Reshaping a nanobody against an HPr family phosphocarrier protein

A tryptophan on a beta strand is the landmark of this site, lying among small hydrophobic residues, glutamates and arginines. The target is an HPr family phosphocarrier protein from a Planctomycetota bacterium, and the binder is a nanobody. All structures and binding outcomes here come from computed, scored models of the complex, not from measurements.

Target sequence: MDERTEAERSARIVNTEGLHARPCHDVVSVALEYECEFRVACRGTQVDGRGVMTLMTLGAANGDELVLWARGEGAEELVERVARLVEAGFEQSA

Starting nanobody: DVQLVESGGGLVQAGGSLRVSCAASGRTLGNLAVGWFRQAPGKEREFVAAITAILGKTYYADSVKGRFTISRDSAKNTVYLQMNSLKPEDTAVYYCAAARLFRISRSPTDDEYDYWGQGTQVTVSS

Predicted complex (target, then binder):
């Protein structure tokens, strides 16, 4: 691969309802600010993180740990920002 | 909130092999990038190998490429370092480390790792 930035970051889901529709929209809203390849994994399954419906298919619940991965300009910032949303329980409006 | 414990160190003759293990409690290692570092007396701690969480990509220091293999056993929540063709200069305390944020860089540094074990001694006699 080339010299583009690549990063991964883990984050644990703390909100009661987990990664449901509203949290998925929040994640995608952040991801779309970047021109990065972005993936989200849970329990060994990974999906494209730039789509609400694909994120919802993870079925991630309270207590599950996500792994966030990105490649492209701003990849580290992207995974950190999404990790902060997850760790805050999605209580901040984007 | 993860505790890392290395094991499997010992005394081995040059040319021999040894496998060290890094086991975790408190959370799964499968969601963290894991690295091995080593430190010989009087020297700076140096990077040895790492394995990423999502893609399972492996990285090795030039001094160990072709001789050491890092791997992950998710079922046992353990990461291994298989060390073959050992040399006296491989003598060191080997540390397991884990990172919540792992950056691909030309020179991994120990300040990028959040959790550290207490180390296991590997001694290679000539």
């Amino acid at each position: 691969m080339d010299e583009r930035t690549e990063a991964e970051r883990s984050a644990r889901i703390v909100n009661t309802e987990g990664l449901h529709a509203r949290p998925c929209h929040d994640v995608v809203s952040v991801a779309l600010e970047y021109e990065c390849e972005f993936r989200v994994a849970c329990r060994g399954t990974q999906v494209d993180g730039r789509g609400v419906m694909t994120l919802m298919t993870l079925g991630a619940a309270n207590g599950d740990e996500l792994v966030l991965w990105a490649r492209g300009e701003g990849a580290e910032e992207l995974v950190e920002r999404v990790a902060r949303l997850v760790e805050a329980g999605f209580e901040q409006s984007a | 909130d993860v505790q890392l414990v290395e094991s499997g160190g010992g005394l081995v003759q040059a040319g021999g092999s040894l496998r060290v293990s890094c086991a975790a409690s408190g959370r799964t290692l499968g969601n963290l990038a894991v690295g091995w570092f080593r430190q010989a007396p009087g020297k700076e701690r140096e990077f040895v190998a790492a394995i990423t969480a999502i893609l399972g990509k492996t990285y090795y220091a030039d001094s160990v490429k072709g001789r050491f293999t890092i791997s992950r056993d998710s079922a046992k929540n353990t990461v291994y370092l298989q060390m073959n063709s050992l040399k006296p200069e491989d003598t060191a305390v080997y540390y397991c480390a884990a990172a919540r944020l792992f950056r691909i860089s030309r020179s991994p540094t120990d300040d990028e790792y959040d959790y550290w074990g207490q180390g296991t001694q590997v001694t290679v006699s000539s």

Residues are numbered sequentially along each chain, not by an antibody scheme. In the starting model, the binder's CDR3 loop makes backbone hydrogen bonds along the target strand holding E6, E8 and S10. CDR2 covers target V67 and the tryptophan, W69, while CDR1 reaches target E65. Each trial changes the binder and is compared with the current lead, the best design up to that point.

Q: What do I54L and I104F do? In CDR2, I54 rests on target A41, V67 and W69. In CDR3, I104 lies against target E6.

A: The pair is predicted to improve binding and becomes the current lead. L54 adds target Q46, while F104 extends to target A7, E8 and W69. Both keep their backbone hydrogen bonds. Broader coverage around the tryptophan probably helps, though the credit cannot be divided.

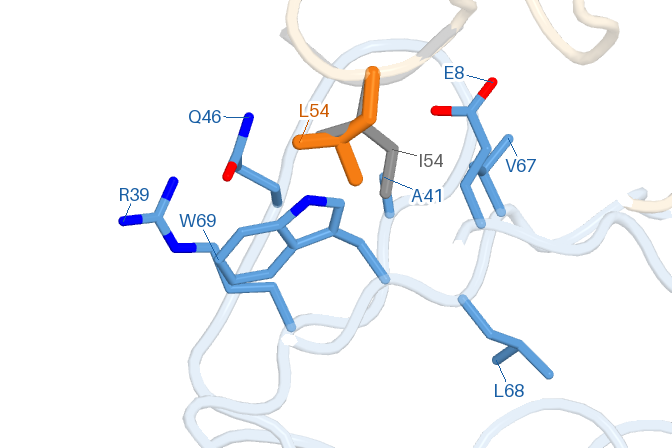
I54L near target A41, Q46, V67 and W69, with the old side chain gray, the new one orange and target residues blue. Dashes in these pictures mark polar contacts in a single prediction; the description keeps to bonds found in a majority of the models.

Q: How does R103Y fare? The CDR3 arginine touches target E76, a helix residue, and forms a salt bridge with it.

A: It is inferior by the score and is dropped. Tyrosine still touches E76 but has no positive charge, so the missing salt bridge is a plausible cause.

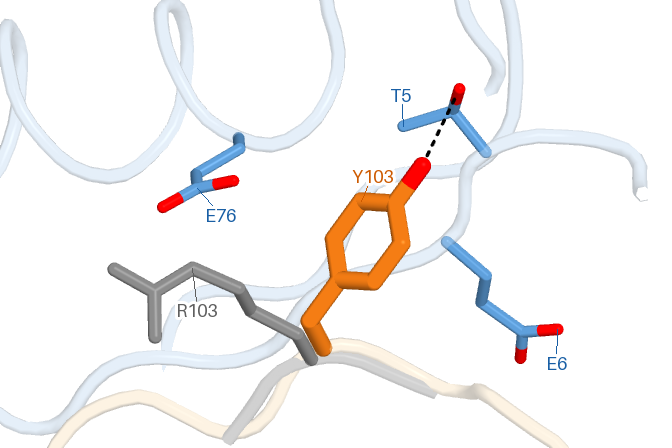
R103Y beside target E6 and E76.

Q: What about L54F with F102L? L54 contacts target A41, Q46, V67 and W69, and F102 in CDR3 hydrogen bonds to target E8, backbone to backbone.

A: Together they are predicted to impair binding. L102 keeps its bond, F54 adds target R39, and binder A53 meets target V67, but binder L55 and F104 both lose target W69. The larger ring may displace its neighbours, although either change could be responsible.

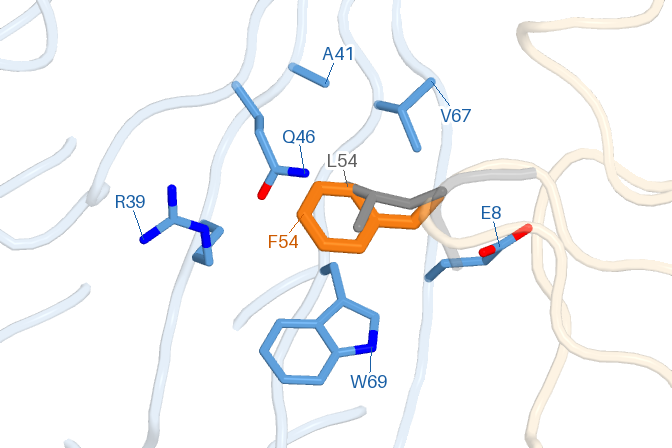
L54F among target R39, A41, Q46, V67 and W69.

Q: What follows from L54Q, which puts a polar amide where leucine covers target A41, Q46, V67 and W69?

A: By the score, the variant is inferior. Q54 keeps A41 and V67 but loses Q46, W69 and the backbone hydrogen bond to target E8. This largely nonpolar patch seems to suit a hydrocarbon side chain better.

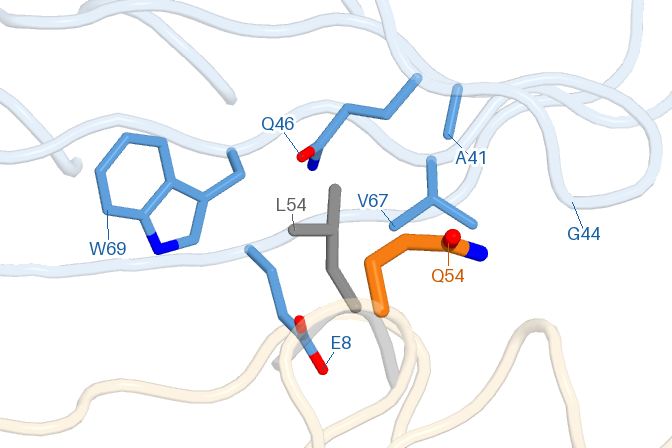
L54Q with target E8, A41, Q46, V67 and W69.

Q: How do L54V and L101W perform? L54 sits on that same patch, and L101 in CDR3 touches target R9 and E80.

A: The pair is far inferior by the score, and the model cannot place the binder reliably. Valine may be too short or tryptophan too bulky, but there are no trustworthy contacts to decide between them.

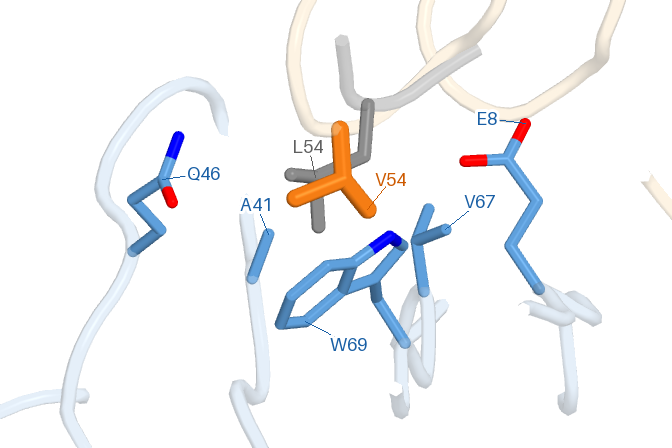
L54V near target A41, Q46, V67 and W69.

Q: What does L32Y do in CDR1, where leucine only grazes target S10?

A: It is predicted to improve binding and is carried forward. Y32 lies against target E65 and hydrogen bonds to it, while binder A53 gains contact with target V67. Tyrosine's length and hydroxyl group probably let it engage a glutamate that leucine cannot.

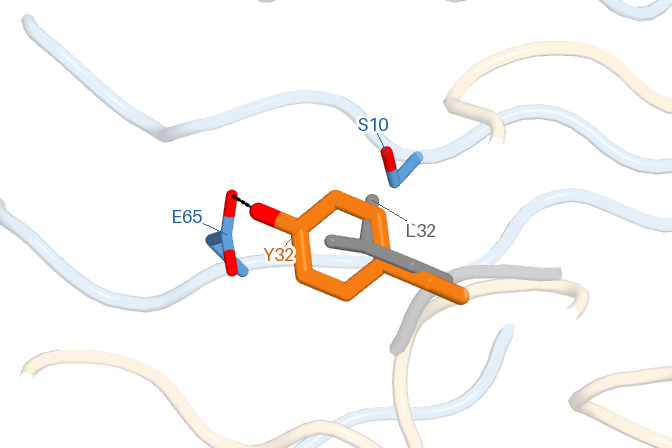
L32Y beside target S10 and E65.

Q: What happens with Y32V and R100G? Y32 bonds to target E65. R100 in CDR3 makes a backbone hydrogen bond with target S10 and sits near the like charge of target R9.

A: The changes are predicted to impair binding severely, and no dependable bound arrangement emerges. Valine cannot reproduce the tyrosine's hydrogen bond, and glycine may loosen the loop, but neither effect is isolated.

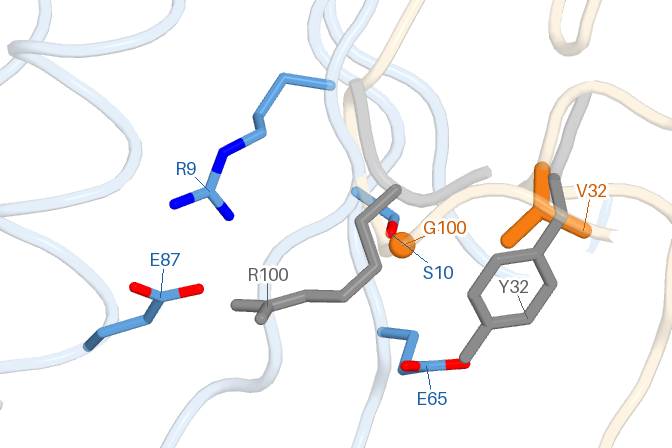
R100G and Y32V, overlaid on the earlier design's pose, with target R9, S10, E65 and E87.

Q: How about N31D with T52S? N31 in CDR1 rests on target V67, and T52 in CDR2 only brushes target E8.

A: The score is essentially unchanged, so the current lead stays. D31 adds contact with target E65, S52 remains marginal, and binder F102 settles against target E8. Meanwhile, binder Y32 loses its packing on E65, and binder A53 and L54 lose V67. The gains and losses may simply cancel.

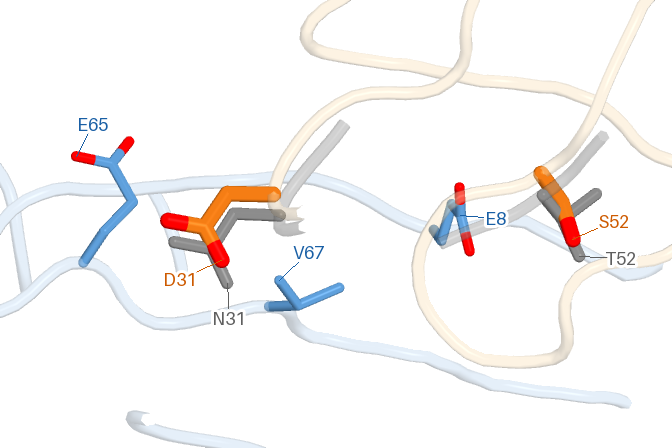
N31D and T52S with target E8, E65 and V67.

Q: What does R103Y do now that the binder carries Y32? R103 still forms its salt bridge with target E76.

A: Again, the change is predicted to impair binding. Tyrosine keeps the contact but loses the charge pairing, which suggests that arginine better suits this acidic neighbour.

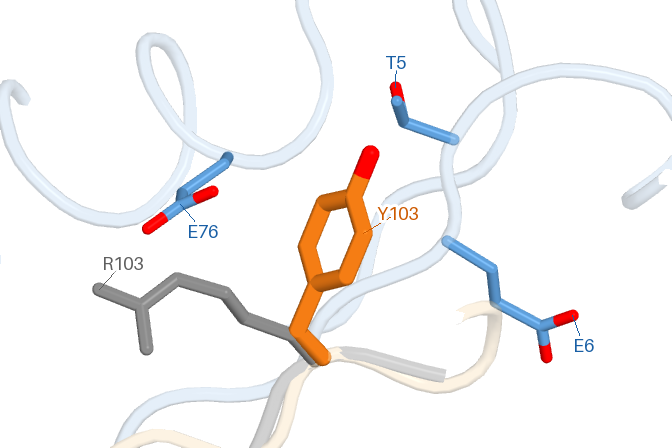
R103Y near target E6 and E76.

Q: What comes of L54F with F102S? Here L54 touches target R39, Q46, V67 and W69, while F102 bonds through its backbone to target E8.

A: This combination is inferior by the score. F54 adds target A41, S102 keeps the bond and lies against E8, and binder A53 loses target V67. These small shifts do not clearly explain the result.

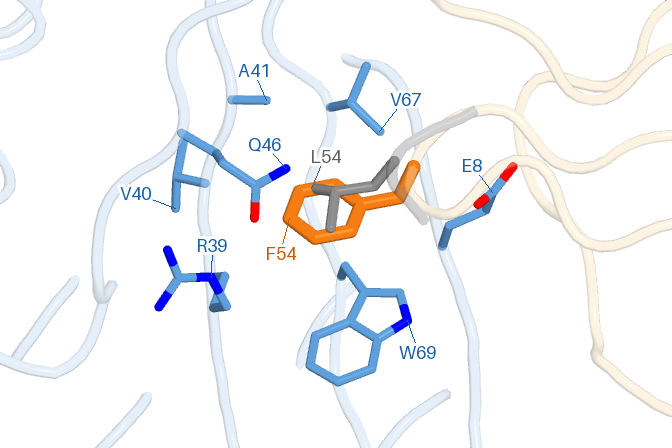
L54F with target R39, A41, Q46, V67 and W69.

Q: How do R27Y and R100D fare? R27 in CDR1 forms a salt bridge with target E65 and lies against target R12. R100 bonds to the backbone of target S10, near target R9.

A: The variant is far inferior by the score, and its position on the target is uncertain. Both changes remove a positive charge facing a target arginine, but the site is also rich in glutamates. Losing the E65 bridge or placing aspartate near target E87 could outweigh any relief.

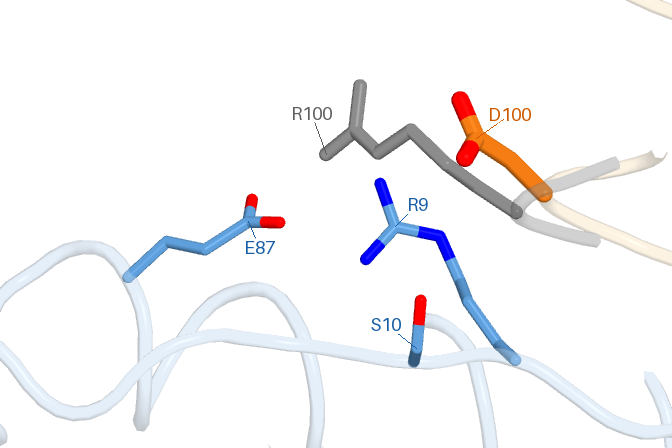
R100D with target R9, S10 and E87.

Q: What is the effect of L55I and F102L? L55 in CDR2 leans on target W69, and F102 pairs its backbone with target E8.

A: A large impairment of binding is predicted, with no convincing model of the complex. Both replacements remain hydrophobic, so shape may matter, whether the earlier branching of isoleucine or the missing ring. The cause is unresolved.

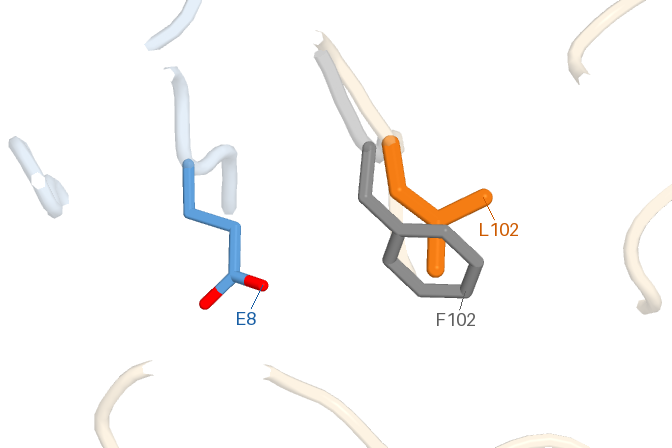
F102L beside target E8.

Q: What about T52S with L101F? T52 makes only a glancing contact with target E8, and L101 rests on target R9.

A: The pair is far superior by the score and becomes the current lead. F101 keeps R9 and reaches target E76 and V79, apparently filling space between strand and helix. S52 still hardly engages the target, so F101 is the likelier contributor, though it is not tested alone. The gain comes despite binder A53 losing target V67 and binder R103 losing its bridge to E76, so that bridge is evidently not essential.

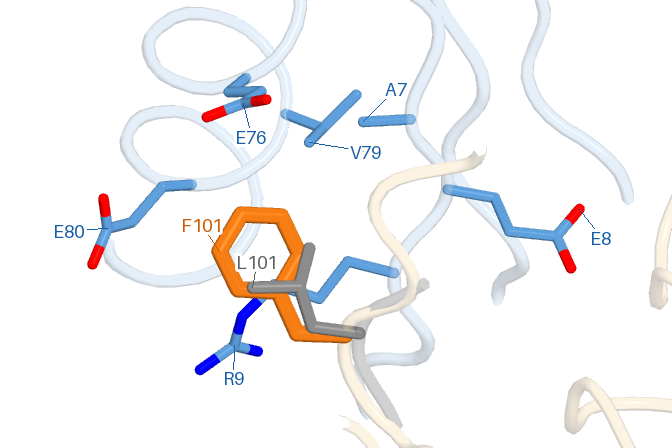
L101F among target R9, E76, V79 and E80.

Q: What do R27L and R100Y do? R27 now lies near target R12. R100 bonds to target S10, sits near target R9 and forms a salt bridge with target E87.

A: They are predicted to impair binding. L27 has no stable target contact. Y100 keeps the backbone bond and rests on R9 but gives up the E87 bridge. That loss may be the cost, even though two like-charge pairings disappear and binder R103 regains its bridge to target E76.

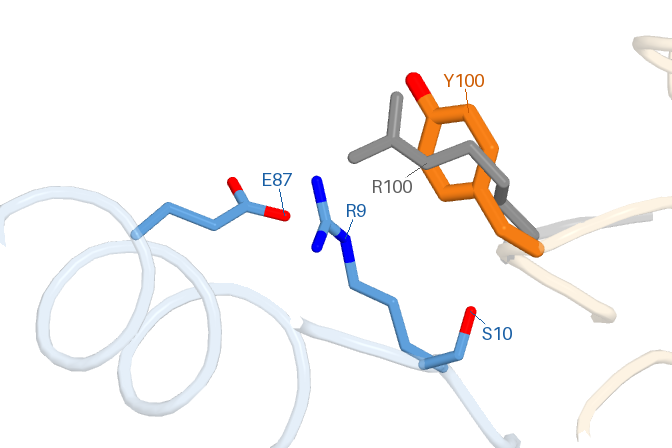
R100Y with target R9, S10 and E87.

Q: How does L54F behave alone, replacing the leucine on target A41, Q46, V67 and W69?

A: It is inferior by the score. F54 retains every contact and adds target R39, and binder R103 again bridges to target E76. The contacts do not explain the decline, though the ring may fit less comfortably than leucine.

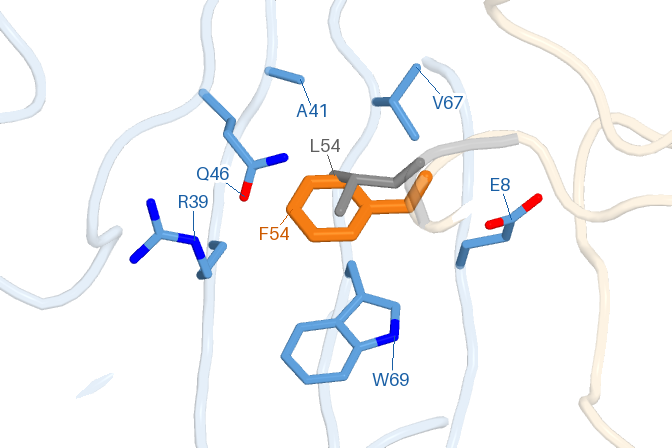
L54F against target R39, A41, Q46, V67 and W69.

Q: What results from A53K with F101W? A53 in CDR2 makes a backbone hydrogen bond to target E8, and F101 contacts target R9, E76 and V79.

A: The changes are predicted to impair binding greatly, leaving no reliable placement. Either larger side chain could crowd the interface. Both variants with W101 fare this way, which casts suspicion on it, but each carries a second change.

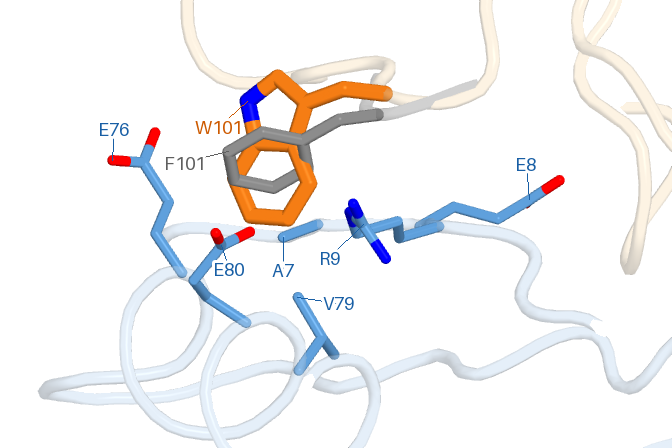
F101W near target R9, E76 and V79.

Q: What does F104L do? The phenylalanine lies across target E6, A7, E8 and W69.

A: By the score, leucine is inferior. It keeps the first three contacts and the backbone bond to E6 but misses W69. Binder F101 gains target A7 and binder R103 bridges to target E76, without making up the difference. The ring's reach to the tryptophan probably matters.

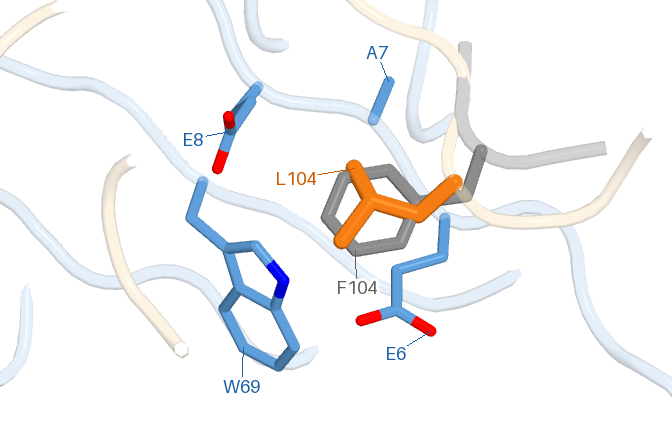
F104L with target E6, A7, E8 and W69.

The best design overall comes from the T52S and L101F trial and also carries L32Y, I54L and I104F. It is far superior to the start by the score, and its interface is predicted with confidence.

Final nanobody: DVQLVESGGGLVQAGGSLRVSCAASGRTLGNYAVGWFRQAPGKEREFVAAISALLGKTYYADSVKGRFTISRDSAKNTVYLQMNSLKPEDTAVYYCAAARFFRFSRSPTDDEYDYWGQGTQVTVSS

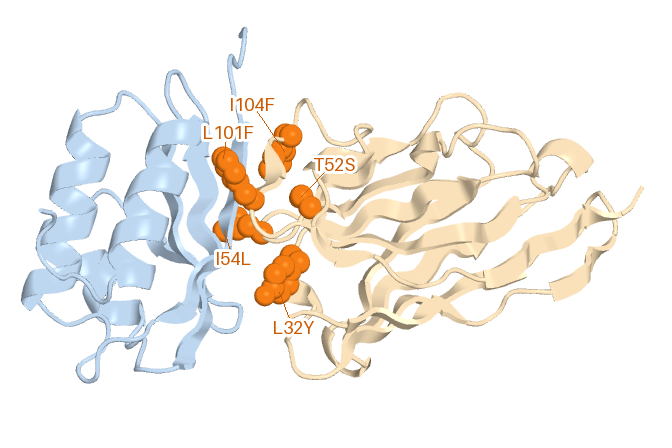
The final complex, with the target pale blue, the binder pale orange and side chains that differ from the start shown as orange spheres.

What does this target want? The predictions favor a binder that pairs its backbone with the target strand at E6, E8 and S10 and places well-fitted hydrophobic side chains alongside. That means phenylalanine at binder 101, reaching target R9, E76 and V79, and phenylalanine at 104 with leucine at 54 around target W69. At the acidic edges, they favor tyrosine at binder 32 for target E65, arginine over tyrosine at 103 beside target E76, and, less certainly, arginine at 100 for target E87.

The predictions argue against glutamine or phenylalanine at binder 54 and leucine at 104. Tryptophan at 101, lysine at 53, and replacements of binder R27, L55, R100 or F102 also deserve caution, though these appear only in paired changes. Extra contacts alone do not guarantee better predicted binding.